User: The target is branched-chain-amino-acid aminotransferase from rosids, and the binder is an antibody Fv with a heavy and a light chain, each numbered sequentially from its first residue.
Target sequence: MKCEKGEKFSHGNLIRYGTFDVSPAAGILNYRQGIFEGLKEYRTEERSILLFRPEENALRMKAGADRLCMTSPSVEQFIKAVKDTVLANKCWVPPAGRGTLYLRPLLMGTGATLGVGLSTEYTFLIYCSPVSNYHKVCYRYAFYLQHN
Starting design: VH: QVQLQQSDAELVKPGASVKISCKASGYTFTYNYMHWAKQKPEQGLEWIGYINPKNGNTKYNEKFKGKATLTADKSSSTAYMQLNSLTSEDSAVYFCKRDVRSHWGQGTTLTVSS VL: DIQMTQSPASLSVSVGETVTITCRASENIQESLAWYQQKQGKSPQLLVYAADALADGVPSRFSGSGSGTQYSLKINSLQSEDFGSYYCQHDYNDPHTFGGGTRLEIK
Every structure and binding change discussed here is a model's computation, not a laboratory measurement. Take the starting design as the first parent. What does the heavy-chain swap Tyr31Thr do?

Reply: Predicted affinity is lower, so the parent stays. Heavy Tyr31, in the first heavy CDR loop, lies against the target's Ile15, Phe20 and Tyr144, and its backbone hydrogen-bonds with the backbone of Arg16. Thr31 keeps only the contact with Ile15. Heavy Asn32 next door gains a hydrogen bond to the target's Asn13, but that doesn't make up the difference. The likely reason is size: threonine is too small to cover what the tyrosine ring covers.

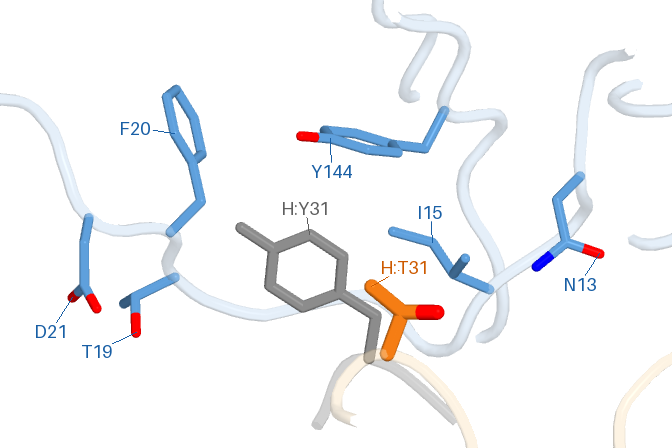
Heavy Tyr31Thr near target residues Ile15, Phe20 and Tyr144, with the old side chain in gray, the new one in orange and the target in blue. Each close-up shows one of several predicted models, with close polar atoms joined by dashes; only those that persist from model to model count as bonds in the text.

User: And the light-chain swap Tyr49Met, in the same parent?

Reply: This one is predicted to be damaging, by a large margin, and it is not kept. Light Tyr49 is a framework residue beside the second light CDR loop, and it makes only slight contact with the target's Asp84 and Leu87. With Met49 the model finds no placement it trusts, so there are no new contacts to compare. Methionine is greasy but lacks the aromatic ring and hydroxyl, which may matter here. Still, such light contacts don't explain so large a drop.

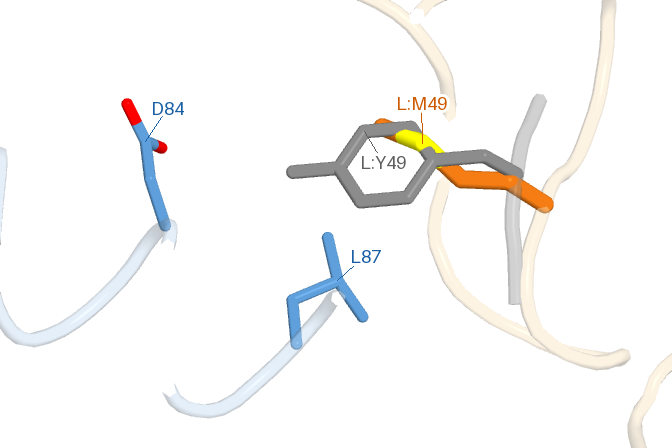
Light Tyr49Met beside target residues Asp84 and Leu87.

User: Back to heavy position 31. What about Tyr31Asn?

Reply: The predicted effect is negative, and the parent is unchanged. As with threonine, the new side chain touches only the target's Ile15. The contacts with Phe20 and Tyr144 are gone, and so is the backbone pairing with Arg16. Asparagine is small and polar, so it probably offers these target residues too little surface.

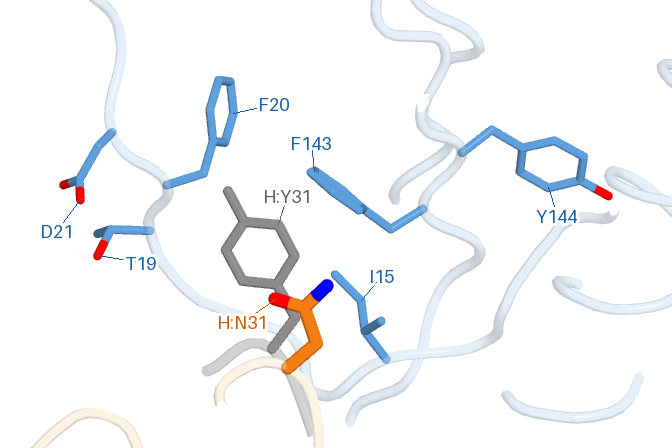
Heavy Tyr31Asn near target residues Ile15, Phe20 and Tyr144.

User: Now the light chain's Asp91Tyr, in the third light CDR loop?

Reply: It is computed to be favorable, so Tyr91 is carried forward and this variant becomes the parent. The residue itself hardly changes its contacts: both Asp91 and Tyr91 only graze the target's Tyr139 and Tyr141. The shifts are mostly on the heavy chain. Tyr31 gains a hydrogen bond to Tyr144 but leaves Ile15 and Phe20, Asn32 gains one to Asn13 but leaves Ile15, and Tyr50 comes to rest on Arg16. An aromatic ring may simply suit the neighborhood of two tyrosines better than a charge does, though the contacts don't settle it.

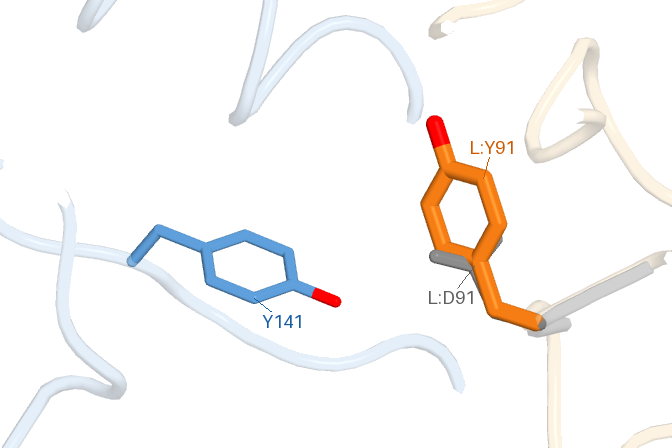
Light Asp91Tyr beside the target's Tyr141.

User: With Tyr91 in the parent, try four light-chain swaps together: Glu31Arg, Asp52Ile, Asp56Thr and Tyr91Leu.

Reply: Together they are expected to reduce affinity greatly, and none is kept. In the parent, Glu31 forms salt bridges with the target's Arg43, Arg47 and Lys90, Asp52 forms one with Lys90, and Asp56 forms one with Lys80. Tyr91 touches Tyr139 and Tyr141 lightly. The variant has no reliable modelled pose. A plausible reason is charge: three acids facing a basic patch are lost, and one becomes an arginine that would repel it. The set can't show how much each swap contributes.

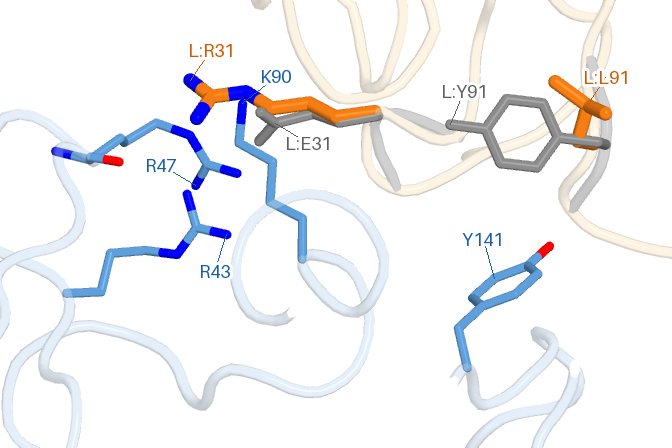
Light Glu31Arg and Tyr91Leu, with the variant laid onto the earlier design's pose, near target residues Arg43, Arg47, Lys90 and Tyr141.

User: What if heavy Tyr31Glu is combined with light Glu31Trp, Tyr92Glu and Asp94Glu?

Reply: The computed effect is strongly unfavorable, and the parent stands. Before the swaps, heavy Tyr31 contacts and hydrogen-bonds to the target's Tyr144, light Glu31 bridges to Arg43, Arg47 and Lys90, light Tyr92 lies on Cys91, Val137 and Cys138, and light Asp94 hydrogen-bonds to Tyr139. Afterwards the model can't place the binder with confidence. Tryptophan can't supply the negative charge that Glu31 gives the basic patch, which may be part of the problem, but the four swaps aren't separated.

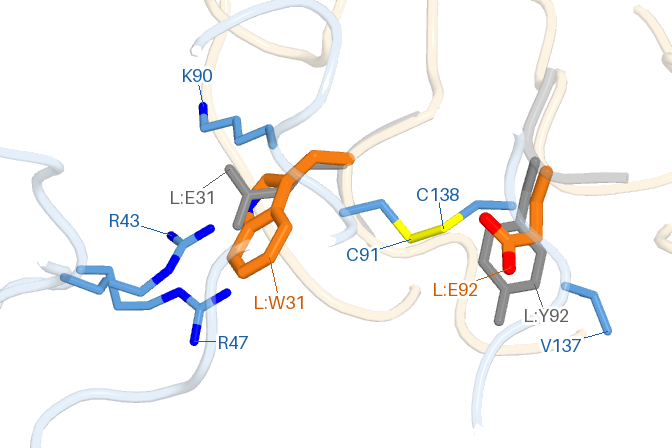
Light Glu31Trp and Tyr92Glu, with the variant laid onto the earlier design's pose, near target residues Arg43, Arg47, Lys90, Cys91, Val137 and Cys138.

User: Another set: heavy Asn32Gly with light Tyr49Gly, Asp56Pro and Tyr92His.

Reply: Predicted affinity is far lower, so nothing carries over. Heavy Asn32 hydrogen-bonds to the target's Asn13 and to the backbone of Leu14. On the light chain, Tyr49 now rests on Leu87, Asp56 bridges to Lys80, and Tyr92 covers Cys91, Val137 and Cys138. No dependable pose remains to show what replaces these contacts. The two glycines have no side chain to offer, so lost contact is a reasonable guess, with the blame unassigned among the four.

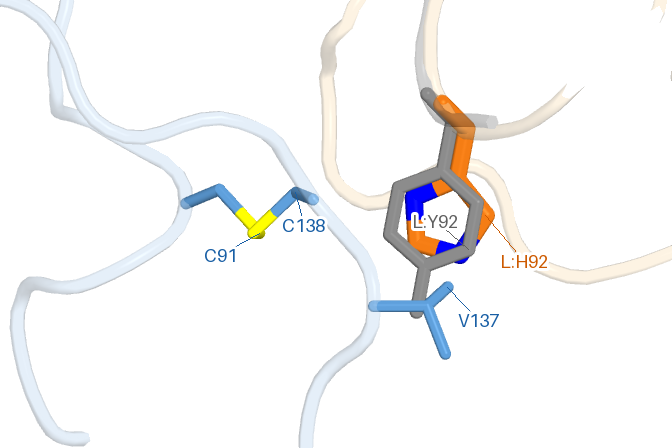
Light Tyr92His, with the variant laid onto the earlier design's pose, near target residues Cys91, Val137 and Cys138.

User: Take light position 94 alone, then: Asp94Thr?

Reply: That single swap is predicted to be highly damaging, and Asp94 stays. In the third light CDR loop, Asp94 hydrogen-bonds to the target's Tyr139. The threonine variant has no modelled pose worth trusting. Threonine is polar but uncharged, so the acid's charge may be what is missed. One hydrogen bond is a thin explanation for a loss this large.

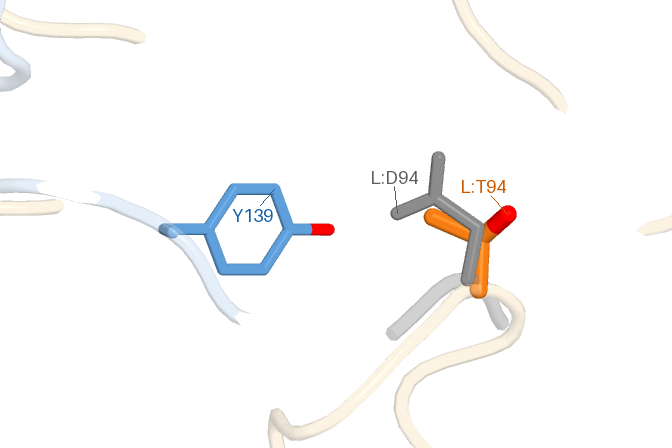
Light Asp94Thr, with the variant laid onto the earlier design's pose, near the target's Tyr139.

User: How about four on the heavy chain: Tyr31Phe, Tyr33Val, Asp99Ile and Arg101Lys?

Reply: The set is expected to weaken binding severely, and the parent is retained. There, Tyr31 hydrogen-bonds to the target's Tyr144, Tyr33 lies against Arg16, and Asp99 forms a salt bridge with Arg16. Arg101 touches Leu14 and bridges to Asp84, though it also sits near the like-charged Lys80. The new arrangement can't be modelled confidently. Isoleucine at 99 leaves Arg16 without its acidic partner, a likely cost, but the other three swaps may matter too.

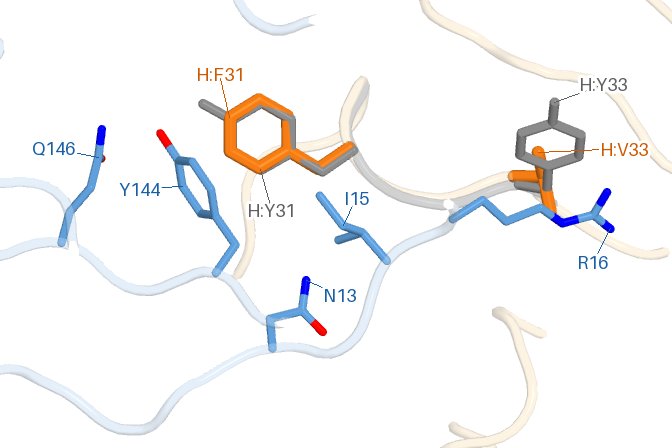
Heavy Tyr31Phe and Tyr33Val, with the variant laid onto the earlier design's pose, near target residues Asn13, Ile15, Arg16 and Tyr144.

User: And heavy Tyr33Trp and Arg101Ser with light Ser32Asp and Tyr49Gln?

Reply: Again the predicted effect is negative and large, and all four are dropped. Heavy Tyr33 rests on the target's Arg16, and heavy Arg101 contacts Leu14 and bridges to Asp84. Light Ser32 lightly meets Cys91 and Cys138, while light Tyr49 rests on Leu87. The model gives no firm picture of the replacements. Serine at 101 can't form the salt bridge to Asp84, which could contribute, but nothing here isolates it.

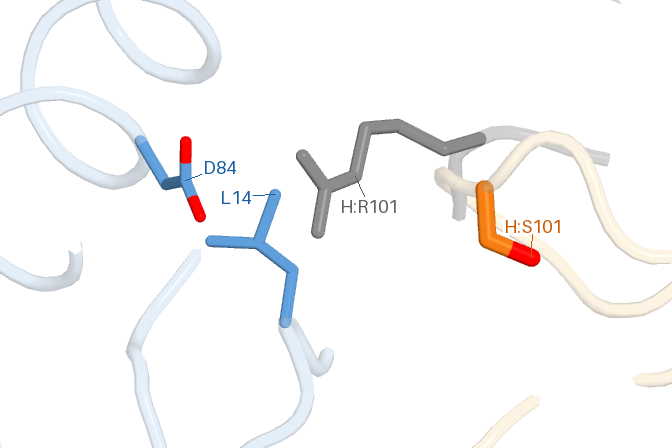
Heavy Arg101Ser near target residues Leu14 and Asp84.

User: Next, heavy Tyr33Ile with light Tyr49Arg, Asp56Gln and Tyr91Asp.

Reply: This variant is computed to be very unfavorable, so the parent holds. It gives up heavy Tyr33 against the target's Arg16, light Tyr49 against Leu87, and light Asp56's salt bridge to Lys80. It also returns light position 91 to the starting aspartate. No trusted pose shows what the new residues do. The starting design, with that same Asp91, falls behind the Tyr91 parent by less than this, so the other swaps probably carry much of the loss.

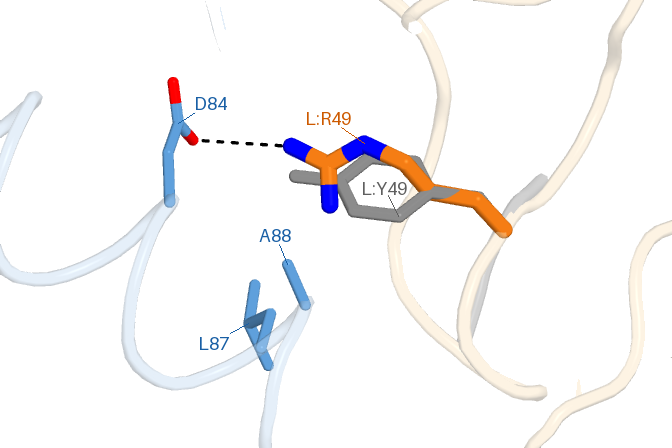
Light Tyr49Arg near target residues Asp84, Leu87 and Ala88.

User: Light Ala50His, on its own?

Reply: Predicted affinity drops sharply, and Ala50 remains. Ala50 sits in the second light CDR loop, where its backbone, not its side chain, hydrogen-bonds to the target's Lys90. The histidine variant can't be placed reliably. Histidine could in principle make that same backbone bond, so the likelier trouble is its bulk where a small residue sat.

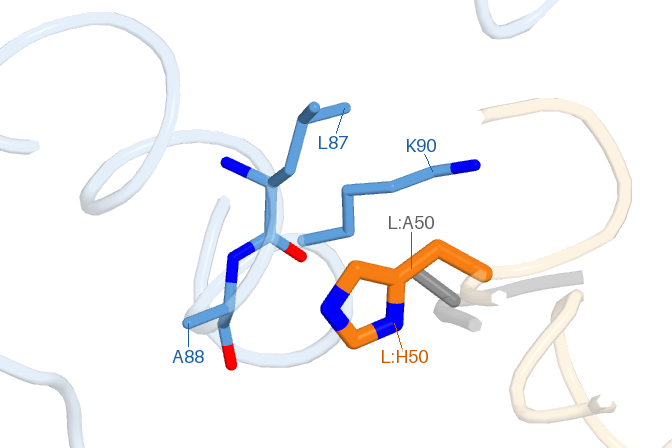
Light Ala50His near target residues Leu87, Ala88 and Lys90.

User: Now heavy Tyr31Ile and Asp99Glu together with light Asn93Gly and His96Leu?

Reply: The combination is predicted to be advantageous, and all four swaps join Tyr91 in the new parent. Heavy Ile31 trades the hydrogen bond and contact with the target's Tyr144 for contacts with Asn13 and Ile15. Heavy Glu99 keeps the salt bridge to Arg16 and also lies against Arg16 and Tyr141. Light Gly93 touches Val137 and Tyr139 as lightly as Asn93 does, and light Leu96 loses a hydrogen bond to Tyr139 but still rests on it.

Elsewhere, light Ser67 reaches Arg47 and light Asp94 adds contact with Tyr139. Heavy Asn32 loses its bond to Asn13, and heavy Arg101 no longer crowds Lys80. Glutamate's extra length, with its charge intact, may help at 99, but the gain belongs to the set.

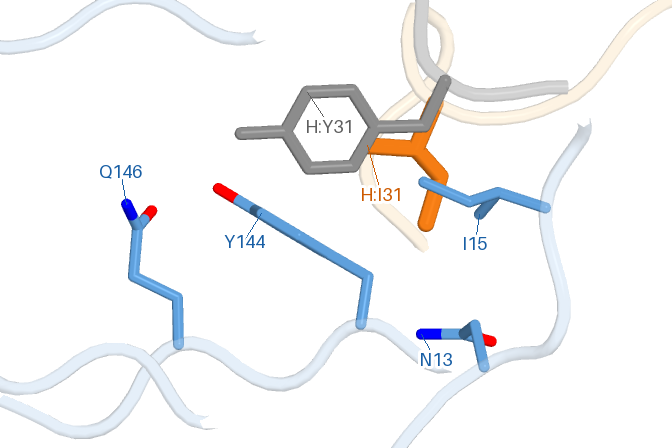
Heavy Tyr31Ile near target residues Asn13, Ile15 and Tyr144.

User: From that parent, light Ser32Phe?

Reply: It is expected to reduce affinity by a wide margin, and Ser32 is kept. Phe32, in the first light CDR loop, does make more contact of its own, lying on the target's Cys91 and Cys138 where Ser32 only grazes Cys91. But light Tyr92 loses Cys91, light Asp94 and Leu96 lose their contact with Tyr139, and heavy Arg101 is again close to Lys80. The large ring probably displaces its neighbors, costing more than it adds.

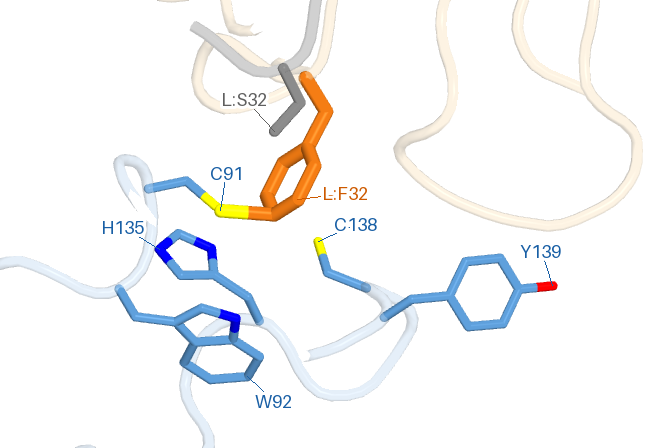
Light Ser32Phe near target residues Cys91, Cys138 and Tyr139.

User: And heavy Asn32Lys?

Reply: That swap is predicted to be very damaging, so Asn32 stays. In the parent its side chain hydrogen-bonds to the backbone of the target's Leu14. With lysine the model offers no credible pose. Lysine is longer and positively charged, so it probably doesn't fit asparagine's place.

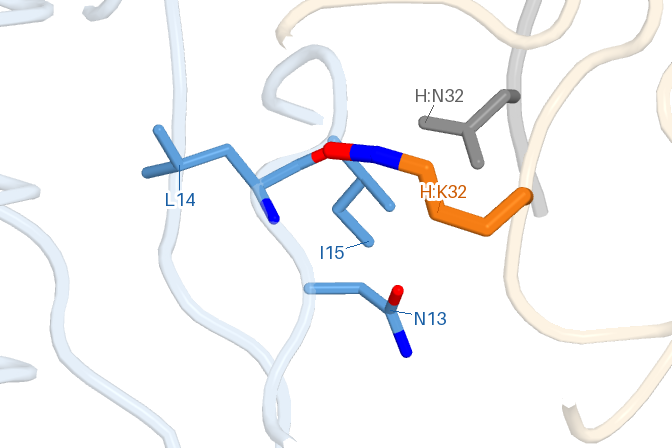
Heavy Asn32Lys near target residues Asn13, Leu14 and Ile15.

User: Which design is best overall, then?

Reply: The parent that stands now, with heavy Ile31 and Glu99 and light Tyr91, Gly93 and Leu96. Its predicted affinity is far higher than the starting design's, and its modelled interface is confident. Whether it really binds is unknown.
Final design: VH: QVQLQQSDAELVKPGASVKISCKASGYTFTINYMHWAKQKPEQGLEWIGYINPKNGNTKYNEKFKGKATLTADKSSSTAYMQLNSLTSEDSAVYFCKREVRSHWGQGTTLTVSS VL: DIQMTQSPASLSVSVGETVTITCRASENIQESLAWYQQKQGKSPQLLVYAADALADGVPSRFSGSGSGTQYSLKINSLQSEDFGSYYCQHYYGDPLTFGGGTRLEIK

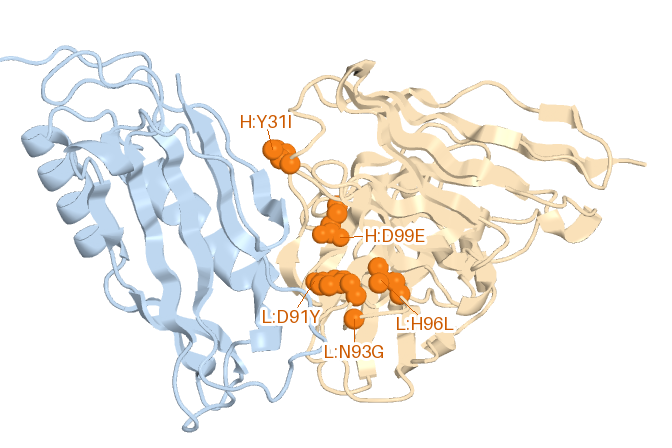
The whole final complex, with the target in pale blue, the binder in pale orange and the side chains that differ from the start as orange spheres.

User: So what does this target want from a binder?

Reply: The predictions favor acids facing its basic residues. Light Glu31 meets Arg43, Arg47 and Lys90, light Asp52 meets Lys90, and heavy Glu99 meets Arg16. Sets that remove these charges do badly, though no single swap proves any one of them. Light Asp56 is less certain, since its bridge to Lys80 is absent from the final interface.

Light Asp94, beside Tyr139, has firmer support, because changing it to threonine alone is predicted to be costly. So does heavy Asn32, whose side chain holds the backbone of Leu14: lysine there fares badly by itself.

Aromatic side chains suit several places. Light Tyr91 is favored over aspartate on its own, and light Tyr49 over methionine. Light Tyr92 covers Cys91, Val137 and Cys138, and heavy Tyr33 and Tyr50 lie on Arg16, but their value is inferred from contacts and, for 92 and 33, from mixed sets. Heavy 31 favors tyrosine over threonine or asparagine, while isoleucine is favorable only as part of a set, as is leucine at light 96.

Light Ser32 and Ala50 are best left small, since phenylalanine and histidine there are each predicted to do serious harm. Above all, avoid putting positive charge opposite the target's lysines and arginines, and avoid adding bulk where neighboring residues already make the contacts.